Researcher: The target is a transcriptional repressor from a Bacteroidia bacterium, possibly a single domain of it.

Target sequence: MDKKFWRQHGLRRTDCRMAVVGCLEAHATALSAQSLREEIGEIYDRTTFYRTLLTLEERGVIHRIVADSEVVKYALNVRRDLTEQHAHFYCDGCKQVWCLTQLAAPRYALRAGFTMTRVDCVVHGLCAECAKLLCRVGERRGD

Starting minibinder: MARLSRAGADGSLRLRVSNGPRLLNRALRRLRRAARREQRRLGARVRVDIEIIVAPKEMNYMLVVARAIRRHFRRRGYDVSVEVVPEPSQ

A model of the two together, with the target as the first chain:
Amino acid sequence: MDKKFWRQHGLRRTDCRMAVVGCLEAHATALSAQSLREEIGEIYDRTTFYRTLLTLEERGVIHRIVADSEVVKYALNVRRDLTEQHAHFYCDGCKQVWCLTQLAAPRYALRAGFTMTRVDCVVHGLCAECAKLLCRVGERRGD
Amino acid sequence: MARLSRAGADGSLRLRVSNGPRLLNRALRRLRRAARREQRRLGARVRVDIEIIVAPKEMNYMLVVARAIRRHFRRRGYDVSVEVVPEPSQ
């Protein structure tokens, strides 16, 4: 949340903007709007909160992820000048979403006349913690 | 966990929230209601002391939220303190 970050995105620092960005920085996983609001508190009114999400997305500070059919999640964009979309990981066990920022989303040649606006690449599987839980359930050790 | 209590005979209120942000909204709603009751009962300025315990990674944004909480209660006529402290390592 340094001054250079906000200036690069053409934004003034407001309390709600800083709270949302700080919350996303503090979490390893993407968060829904509901979770973000729960994390930063209802001290910011609903209108201000949702306008903040719109502004941060429009200015490229955050992006939306649709990993399942029901819930949109948000994550920080790592750098302002990155135009490449990246892959996301959805855990079937805990339903959390991670940004796989070092894995570029695939780019495909499209049929004539088709224009690509974005690619959503979501890998489904089990996160390390959920995979460990399944291994534990299946194993017994000791004498 | 969120704990709301009276801190003394002067009607001051203390809110302590561990497990931080997850319970904070509910706890603040309870505190606002209690603070209004005490202010009406005493007919005087009530002091409100809030302690929010969070994981170290949550400190930076919770300090921003704490500023908004202080402003909220000050505008409503309370003496307020808000402290954000990290959870102990163990």
């Amino acid at each position: 949340m340094d001054k250079k970050f906000w200036r690069q995105h053409g934004l003034r620092r407001t309390d709600c903007r800083m709270a949302v960005v700080g919350c996303l920085e503090a979490h390893a996983t993407a968060l829904s709007a509901q979770s973000l609001r729960e994390e930063i508190g209802e001290i910011y009114d609903r209108t201000t909160f949702y306008r903040t999400l719109l502004t941060l997305e429009e200015r490229g500070v955050i992006h939306r992820i649709v990993a399942d059919s029901e819930v949109v999640k948000y994550a920080l964009n790592v750098r302002r000048d990155l135009t490449e979309q990246h892959a996301h990981f959805y855990c079937d066990g805990c339903k959390q979403v991670w940004c796989l920022t070092q894995l570029a989303a695939p780019r495909y040649a499209l049929r004539a006349g088709f224009t690509m606006t974005r690619v959503d690449c979501v890998v489904h599987g089990l996160c390390a913690e959920c995979a460990k839980l399944l291994c534990r359930v299946g194993e017994r050790r000791g004498d | 966990m969120a704990r709301l209590s009276r801190a003394g005979a002067d009607g001051s209120l203390r809110l302590r929230v561990s497990n931080g942000p997850r319970l904070l909204n509910r706890a603040l709603r309870r505190l606002r209601r209690a603070a209004r009751r005490e202010q009406r009962r005493l007919g005087a300025r009530v002091r409100v002391d809030i302690e929010i315990i969070v994981a170290p990674k949550e400190m930076n944004y919770m300090l921003v939220v704490a500023r908004a909480i202080r402003r909220h209660f000050r505008r409503r006529g309370y003496d307020v303190s808000v402290e954000v402290v990290p959870e102990p390592s163990q």

Modeller: Nothing here has been assayed, so every structure and every effect on binding is a model's prediction.

Researcher: The first round mutates the binder from H to Y at position 72. Suppose I claim this variant is a better binder than the starting design, our template. Do you agree?

Modeller: I disagree; it is predicted to be about equal. H72, in the binder's second helix, rests against the target's loop residue I43, and Y72 does the same. Either ring seems able to cover that hydrophobic side chain. The template stays as it is.

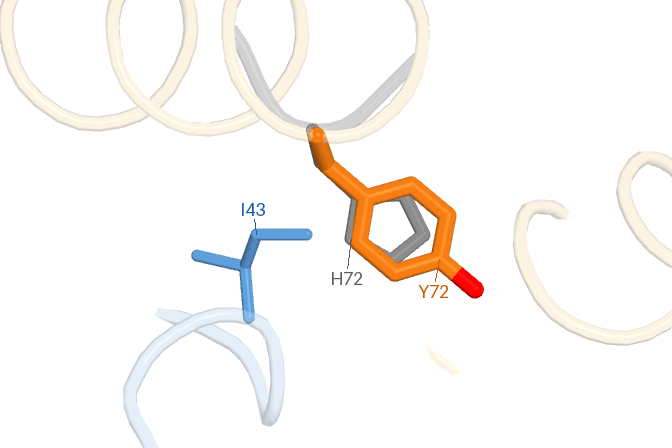
H to Y at binder position 72 beside the target's I43, with the old side chain gray, the new one orange and target residues blue. Dashes in these pictures mark polar contacts in a single prediction; the text counts only contacts that most of the models share.

Researcher: Would a variant with E to K at position 58, A to Y at 68 and E to A at 87 bind more weakly than the template, or more strongly?

Modeller: Much more weakly, by prediction, so it is dropped. In the template's second helix, E58 lies near the target's like-charged E39, and A68 nestles against the target's I43 and Y44. E87, in a binder loop, makes no lasting contact. The variant cannot be placed reliably on the target, and this round alone cannot say which mutation is responsible.

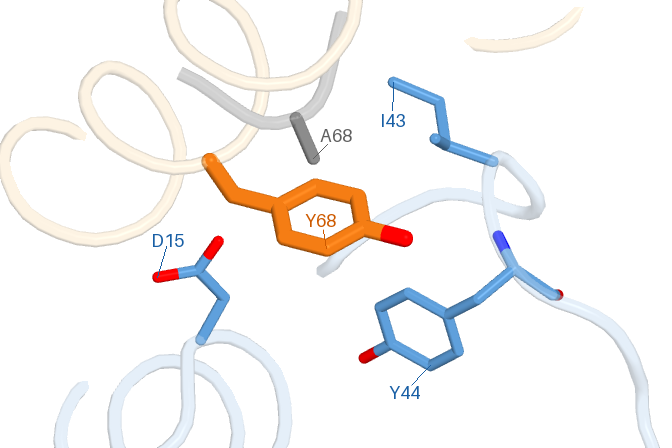
A to Y at binder position 68, with the target's D15, I43 and Y44.

Researcher: Does K to A at position 57 do anything to binding?

Modeller: Yes, it weakens predicted binding, and we keep the lysine. K57, in the second helix, lies against the target's A26 and hydrogen bonds to its backbone. With alanine, the binder's placement becomes uncertain. I infer that this template relies on the long side chain to secure that part of the interface.

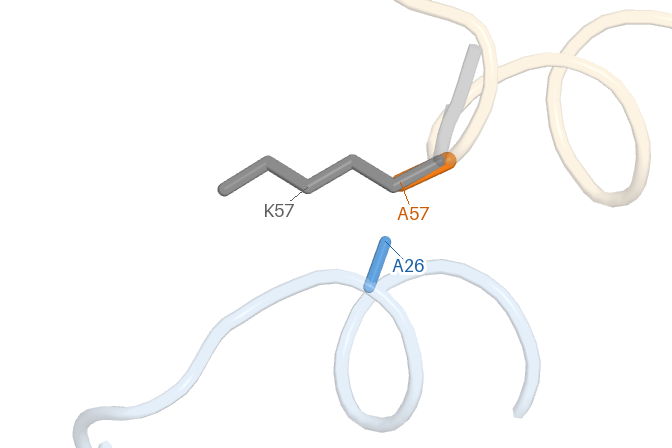
K to A at binder position 57, with the target's A26.

Researcher: Take R to Y at position 29, K to A at 57 and V to I at 65. Is that a gain, a loss or neutral?

Modeller: A large predicted loss, and it is discarded. R29, in the binder's first helix, forms a salt bridge with the target's E42, which tyrosine cannot reproduce. V65, in the second helix, sits against the target's I40. No dependable arrangement emerges for the variant. Alanine at 57 already hurts this template, and the other two mutations cannot be judged separately.

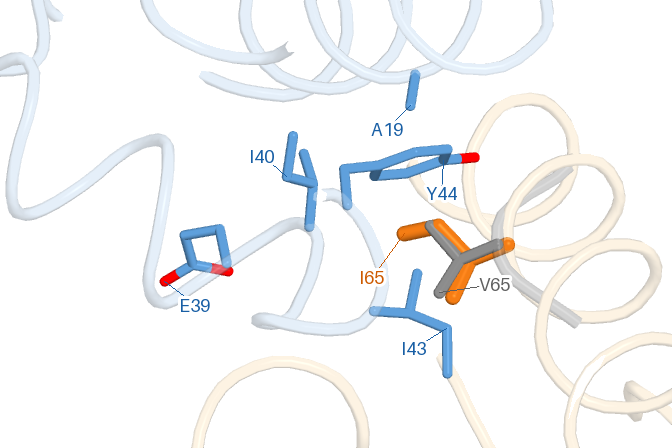
V to I at binder position 65, with the target's A19, E39, I40, I43 and Y44.

Researcher: How would you characterise E to H at position 58, V to K at 65 and R to Q at 67?

Modeller: Predicted binding is severely impaired, so the template stands. R67, in the second helix, pairs with the target's D15, and glutamine lacks the charge for that. Lysine at 65 puts a charge where valine meets the target's hydrophobic I40, while histidine removes the acid near its E39. The first two changes could plausibly outweigh the third, but there is no trustworthy complex to inspect.

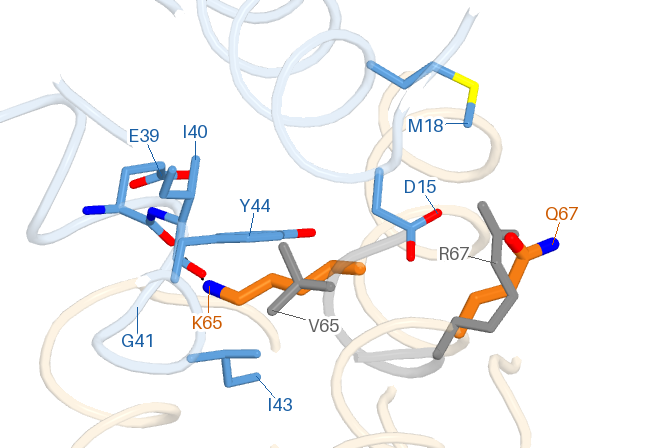
V to K at binder position 65 and R to Q at 67, with target residues including D15, I40, I43 and Y44.

Researcher: Does combining Y to V at position 61, V to M at 65 and R to N at 67 help or hurt?

Modeller: It hurts badly in the prediction and is not kept. Y61, in the second helix, spreads over the target's A19, G22, C23, A26 and I40 and hydrogen bonds to its E39. Valine has neither that reach nor the hydroxyl. Asparagine also gives up the charge facing the target's D15, and methionine changes the shape beside its I40. The variant finds no convincing position, and the blame may be shared.

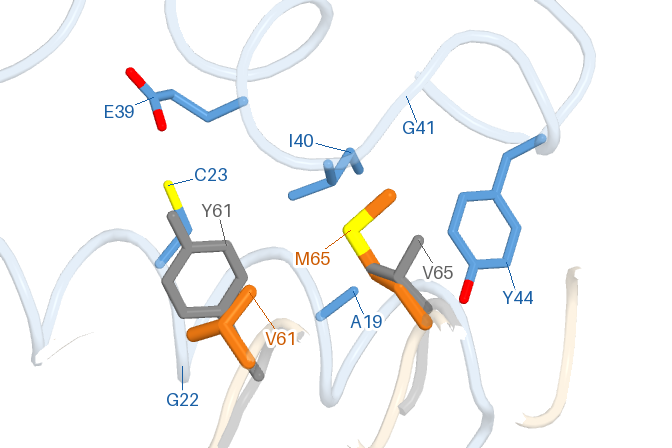
Y to V at binder position 61 and V to M at 65, overlaid on the earlier design's pose, with target residues including A19, G22, C23 and I40.

Researcher: Now E to K at position 58 alone. My claim is that it beats the template. Agree or disagree?

Modeller: Agree, it is predicted to bind far better, and it becomes the template. The binder's acid beside the target's E39 gives way to a lysine that forms a salt bridge with it. Elsewhere, the binder's P21 gains contact with the target's E38, while K57 eases away from the target's A26. Relief of charge repulsion is a likely cause, though this round cannot separate it from the new attraction.

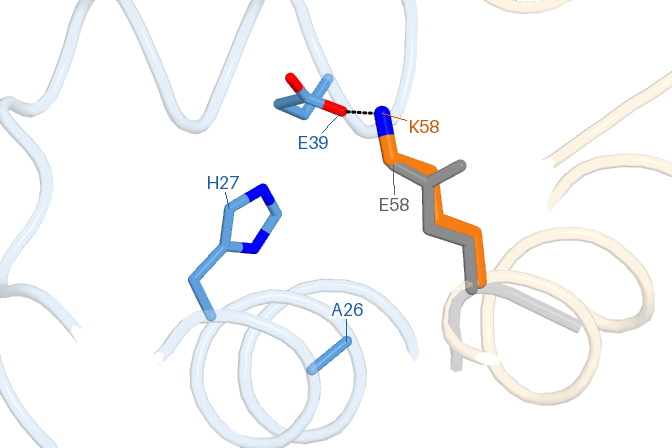
E to K at binder position 58, with the target's A26, H27 and E39.

Researcher: With A to Y at position 68 on that template, is binding weaker or stronger?

Modeller: Far weaker, the model predicts, so alanine stays. A68 fits against the target's I43 and Y44, whereas the tyrosine variant has no reliable placement. The ring may be too bulky for the way this template meets the loop. That could also explain the second round's loss, which includes the same mutation.

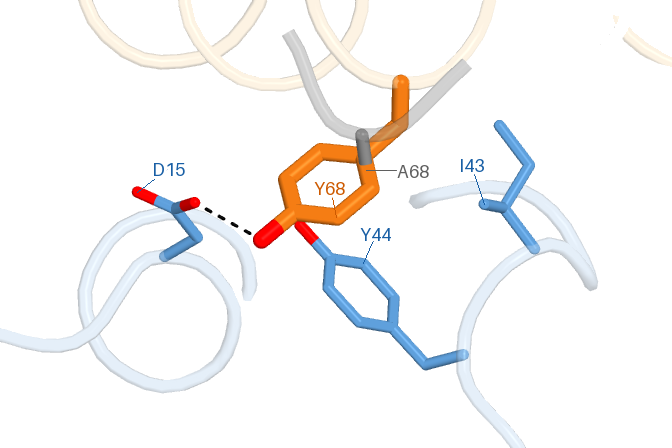
A to Y at binder position 68, with the target's D15, I43 and Y44.

Researcher: Do K to F at position 57, V to F at 65 and R to Q at 71 together affect binding?

Modeller: Yes, they sharply weaken predicted binding and are set aside. F57 lies against the target's A26 and H27, and F65 reaches beyond I40 to G41 and I43. But Q71, in the second helix, only grazes the target's D15, where arginine makes a salt bridge. The binder's Y61 gains the target's H27 but loses I40, and the binder's N25 and A68 lose packing against G41 and I43 respectively. The new aromatic contacts apparently fail to repay the lost charge pair and disturbed fit.

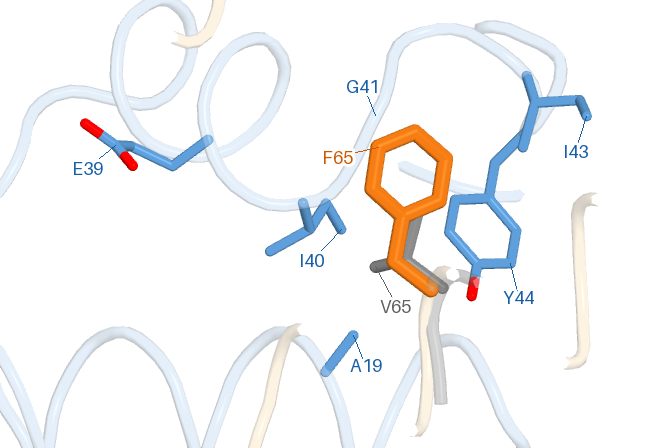
V to F at binder position 65, with target residues including I40, G41, I43 and Y44.

Researcher: Label N to L at position 25, Y to D at 61 and A to E at 68 as a gain, a loss or neutral.

Modeller: A heavy predicted loss, leaving the template unchanged. N25, in the first helix, hydrogen bonds to the backbone of the target's E38 and E42, which leucine's side chain cannot do. The other mutations put acids against largely nonpolar patches of an already acidic site. Any of these could contribute, and the variant's position is too uncertain to tell.

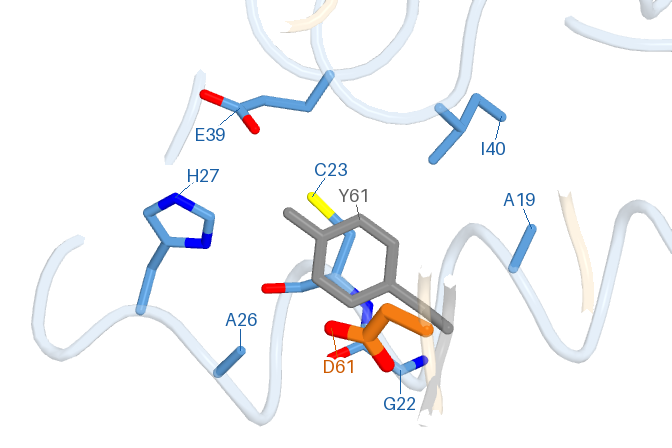
Y to D at binder position 61, overlaid on the earlier design's pose, with target residues including G22, C23, A26, E39 and I40.

Researcher: What is the binding outcome of P to R at position 21, K to A at 58 and H to Q at 72?

Modeller: Greatly impaired, as modelled, so none is adopted. P21, in the first helix, sits snugly against the target's E38 and E39, but arginine hardly reaches them despite its complementary charge. A58 loses the salt bridge to the target's E39, while Q72 still meets its I43. Loosening two contacts around the same acids may be the cost, but no single mutation is isolated.

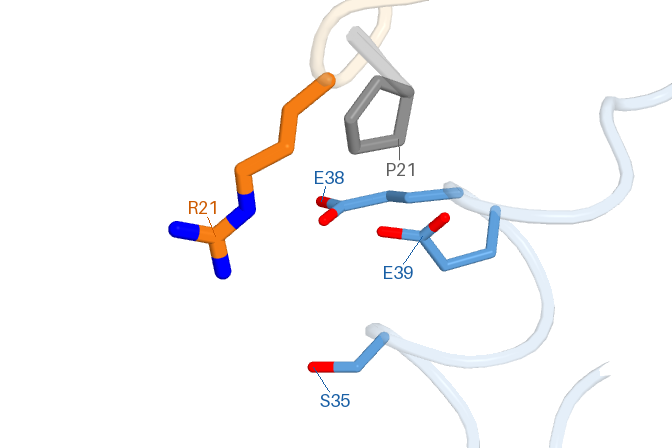
P to R at binder position 21, with the target's S35, E38 and E39.

Researcher: Do V to A at position 64, V to T at 65 and H to Y at 72 help or hurt?

Modeller: They help predicted binding, and all three enter the template. In the second helix, A64 keeps valine's contacts with the target's D15 and A19, gives up M18, and gains a backbone hydrogen bond to the target's Y44. T65 trades packing on the target's I40 for a hydrogen bond to its backbone, and both touches and hydrogen bonds to Y44. Y72 stays on the target's I43, though A68 loses that contact.

Threonine is about valine's size but carries a hydroxyl, which seems to suit these polar partners. Since the mutation at 72 is neutral in the first round, I suspect 64 and 65, without being able to divide the credit.

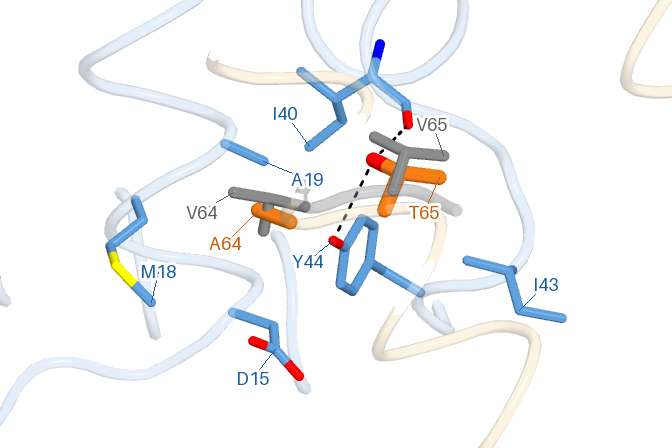
V to A at binder position 64 and V to T at 65, with the target's D15, M18, A19, I40, I43 and Y44.

Researcher: I claim that Y to K at position 61 improves on this template. Do you agree?

Modeller: No, it is predicted to bind far worse, so tyrosine stays. Y61 covers the target's A19, G22, C23, A26, E39 and I40 and hydrogen bonds to E39. Lysine might pair with that acid, yet the variant has no credible placement. This patch of mostly small residues probably needs a broad ring, which would also fit the losses involving valine and aspartate here.

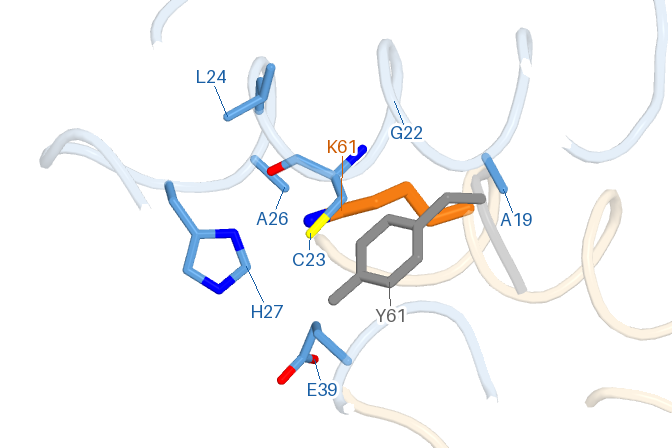
Y to K at binder position 61, overlaid on the earlier design's pose, with target residues including A19, G22, C23, A26 and E39.

Researcher: Would S to E at position 5, A to Y at 68 and D to S at 79 make binding weaker or stronger?

Modeller: Probably neither; the prediction is roughly equal, and the template is retained. Positions 5 and 79 lie in binder strands and make no persistent target contact before or after. Y68 adds the target's D15 and I43 to alanine's contact with Y44, but the binder's A64 loses its hydrogen bond to Y44. Those effects may cancel.

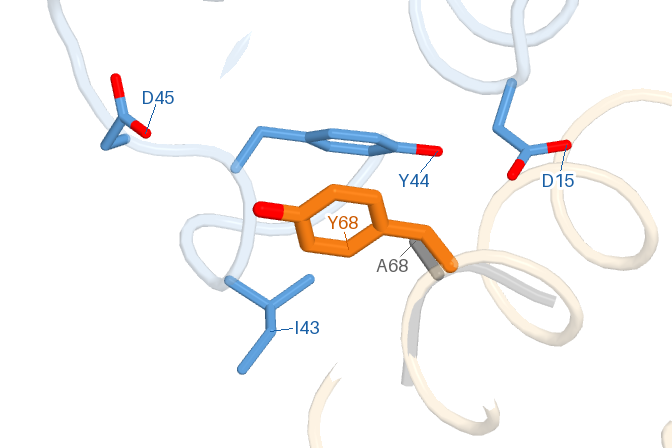
A to Y at binder position 68, with the target's D15, I43, Y44 and D45.

Researcher: Does A to Y at position 68 do anything by itself on this template?

Modeller: Not really, it is predicted to be neutral and is not carried forward. The same exchange of contacts appears without the strand mutations. Yet this mutation is very damaging in the eighth round, so the changes at 64, 65 and 72 seem to have made the ring tolerable.

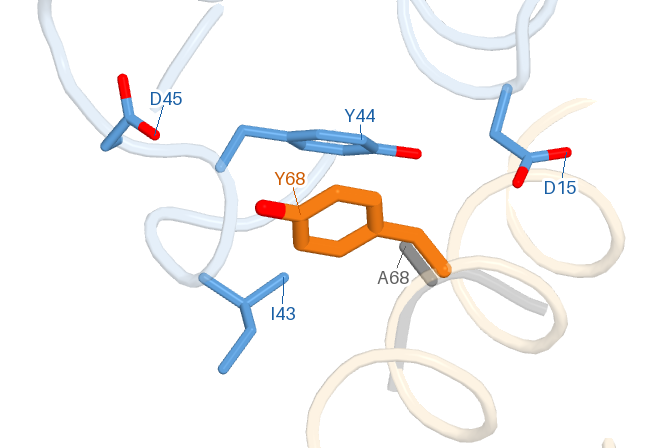
A to Y at binder position 68 as a single mutation, with the target's D15, I43, Y44 and D45.

Researcher: Is K to I at position 58 a gain, a loss or neutral?

Modeller: Neutral, by prediction, and lysine stays. Isoleucine gives up the salt bridge to the target's E39 and makes no stable contact, while Y61 stops packing against E39. The bridge looks dispensable here, suggesting that the earlier gain at 58 comes mainly from removing glutamate.

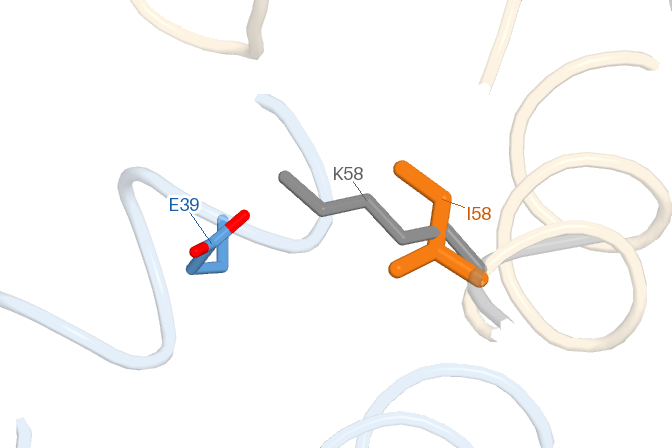
K to I at binder position 58, with the target's E39.

Researcher: How would you characterise L to T at position 42?

Modeller: Predicted binding is essentially unchanged, as is the template. The binder's position 42 is in its first helix, and neither side chain engages the target, so little effect is unsurprising.

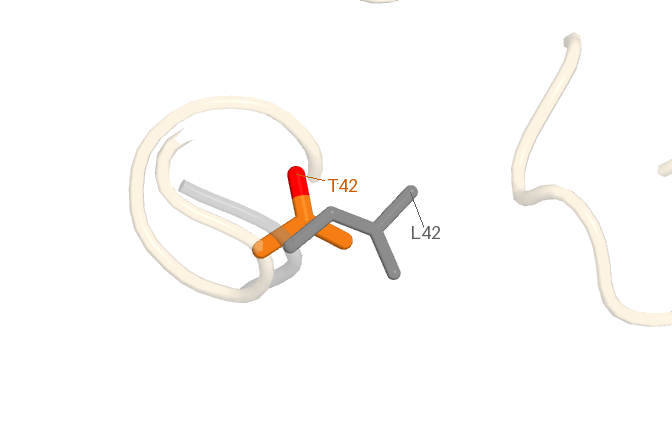
L to T at binder position 42, with no target residue near enough to draw.

Researcher: Does K to A at position 57 help or hurt this template?

Modeller: Neither, according to the model, so it is not adopted. Lysine and alanine both merely brush the target's A26. The mutation hurts the starting design, where K57 has a firmer hold, but the interface no longer seems to depend on it.

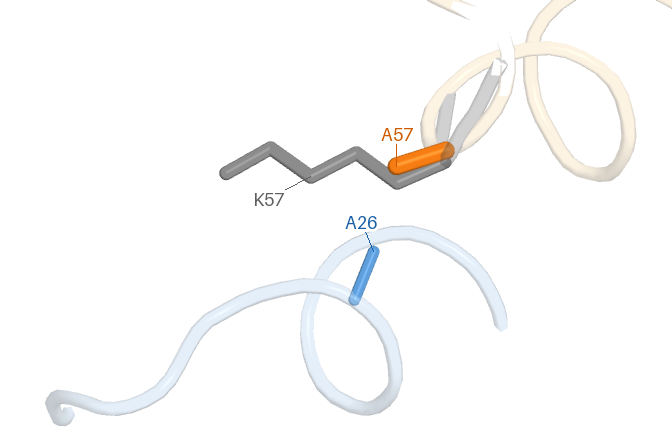
K to A at binder position 57, with the target's A26.

Researcher: Which design comes out best overall?

Modeller: The template from round twelve, carrying E to K at position 58, V to A at 64, V to T at 65 and H to Y at 72. It is predicted to bind far better than the start, with a confidently modelled interface.

Final sequence: MARLSRAGADGSLRLRVSNGPRLLNRALRRLRRAARREQRRLGARVRVDIEIIVAPKKMNYMLATARAIRRYFRRRGYDVSVEVVPEPSQ

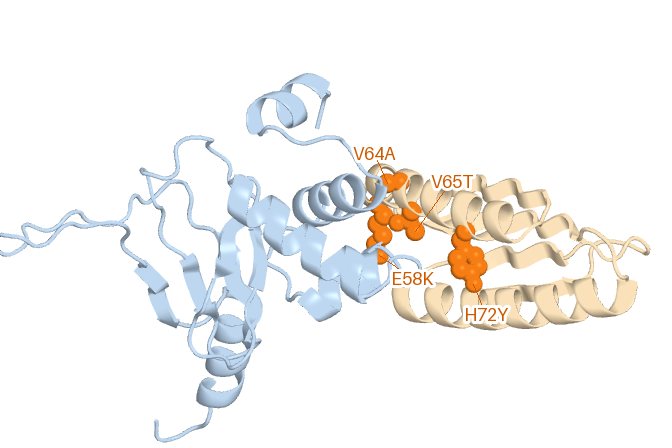
The whole final complex, with the target pale blue, the binder pale orange and the side chains that differ from the start as orange spheres.

Researcher: What does this target want from a binder?

Modeller: The predictions favor tyrosine at binder position 61, spanning the target's helical patch from A19 to A26 and hydrogen bonding to E39. They favor the combination of small A64 and hydroxyl-bearing T65 beside the target's I40 and Y44. The binder's I69 and Y72 cover the target's I43, and histidine does about as well at 72 in the starting design.

Around that center, positive binder residues meet the target's acids: R22 with E38, R29 with E42, K58 with E39, and R67 and R71 with D15. The binder's P21 adds packing and N25 adds hydrogen bonds to the target's backbone. Of these, only position 58 is mutated alone, and isoleucine serves there about as well as lysine.

The predictions argue against glutamate at 58 and against giving up the ring at 61. Bulk at 68 is at best tolerated, and both that tolerance and the need for lysine at 57 depend on the rest of the interface.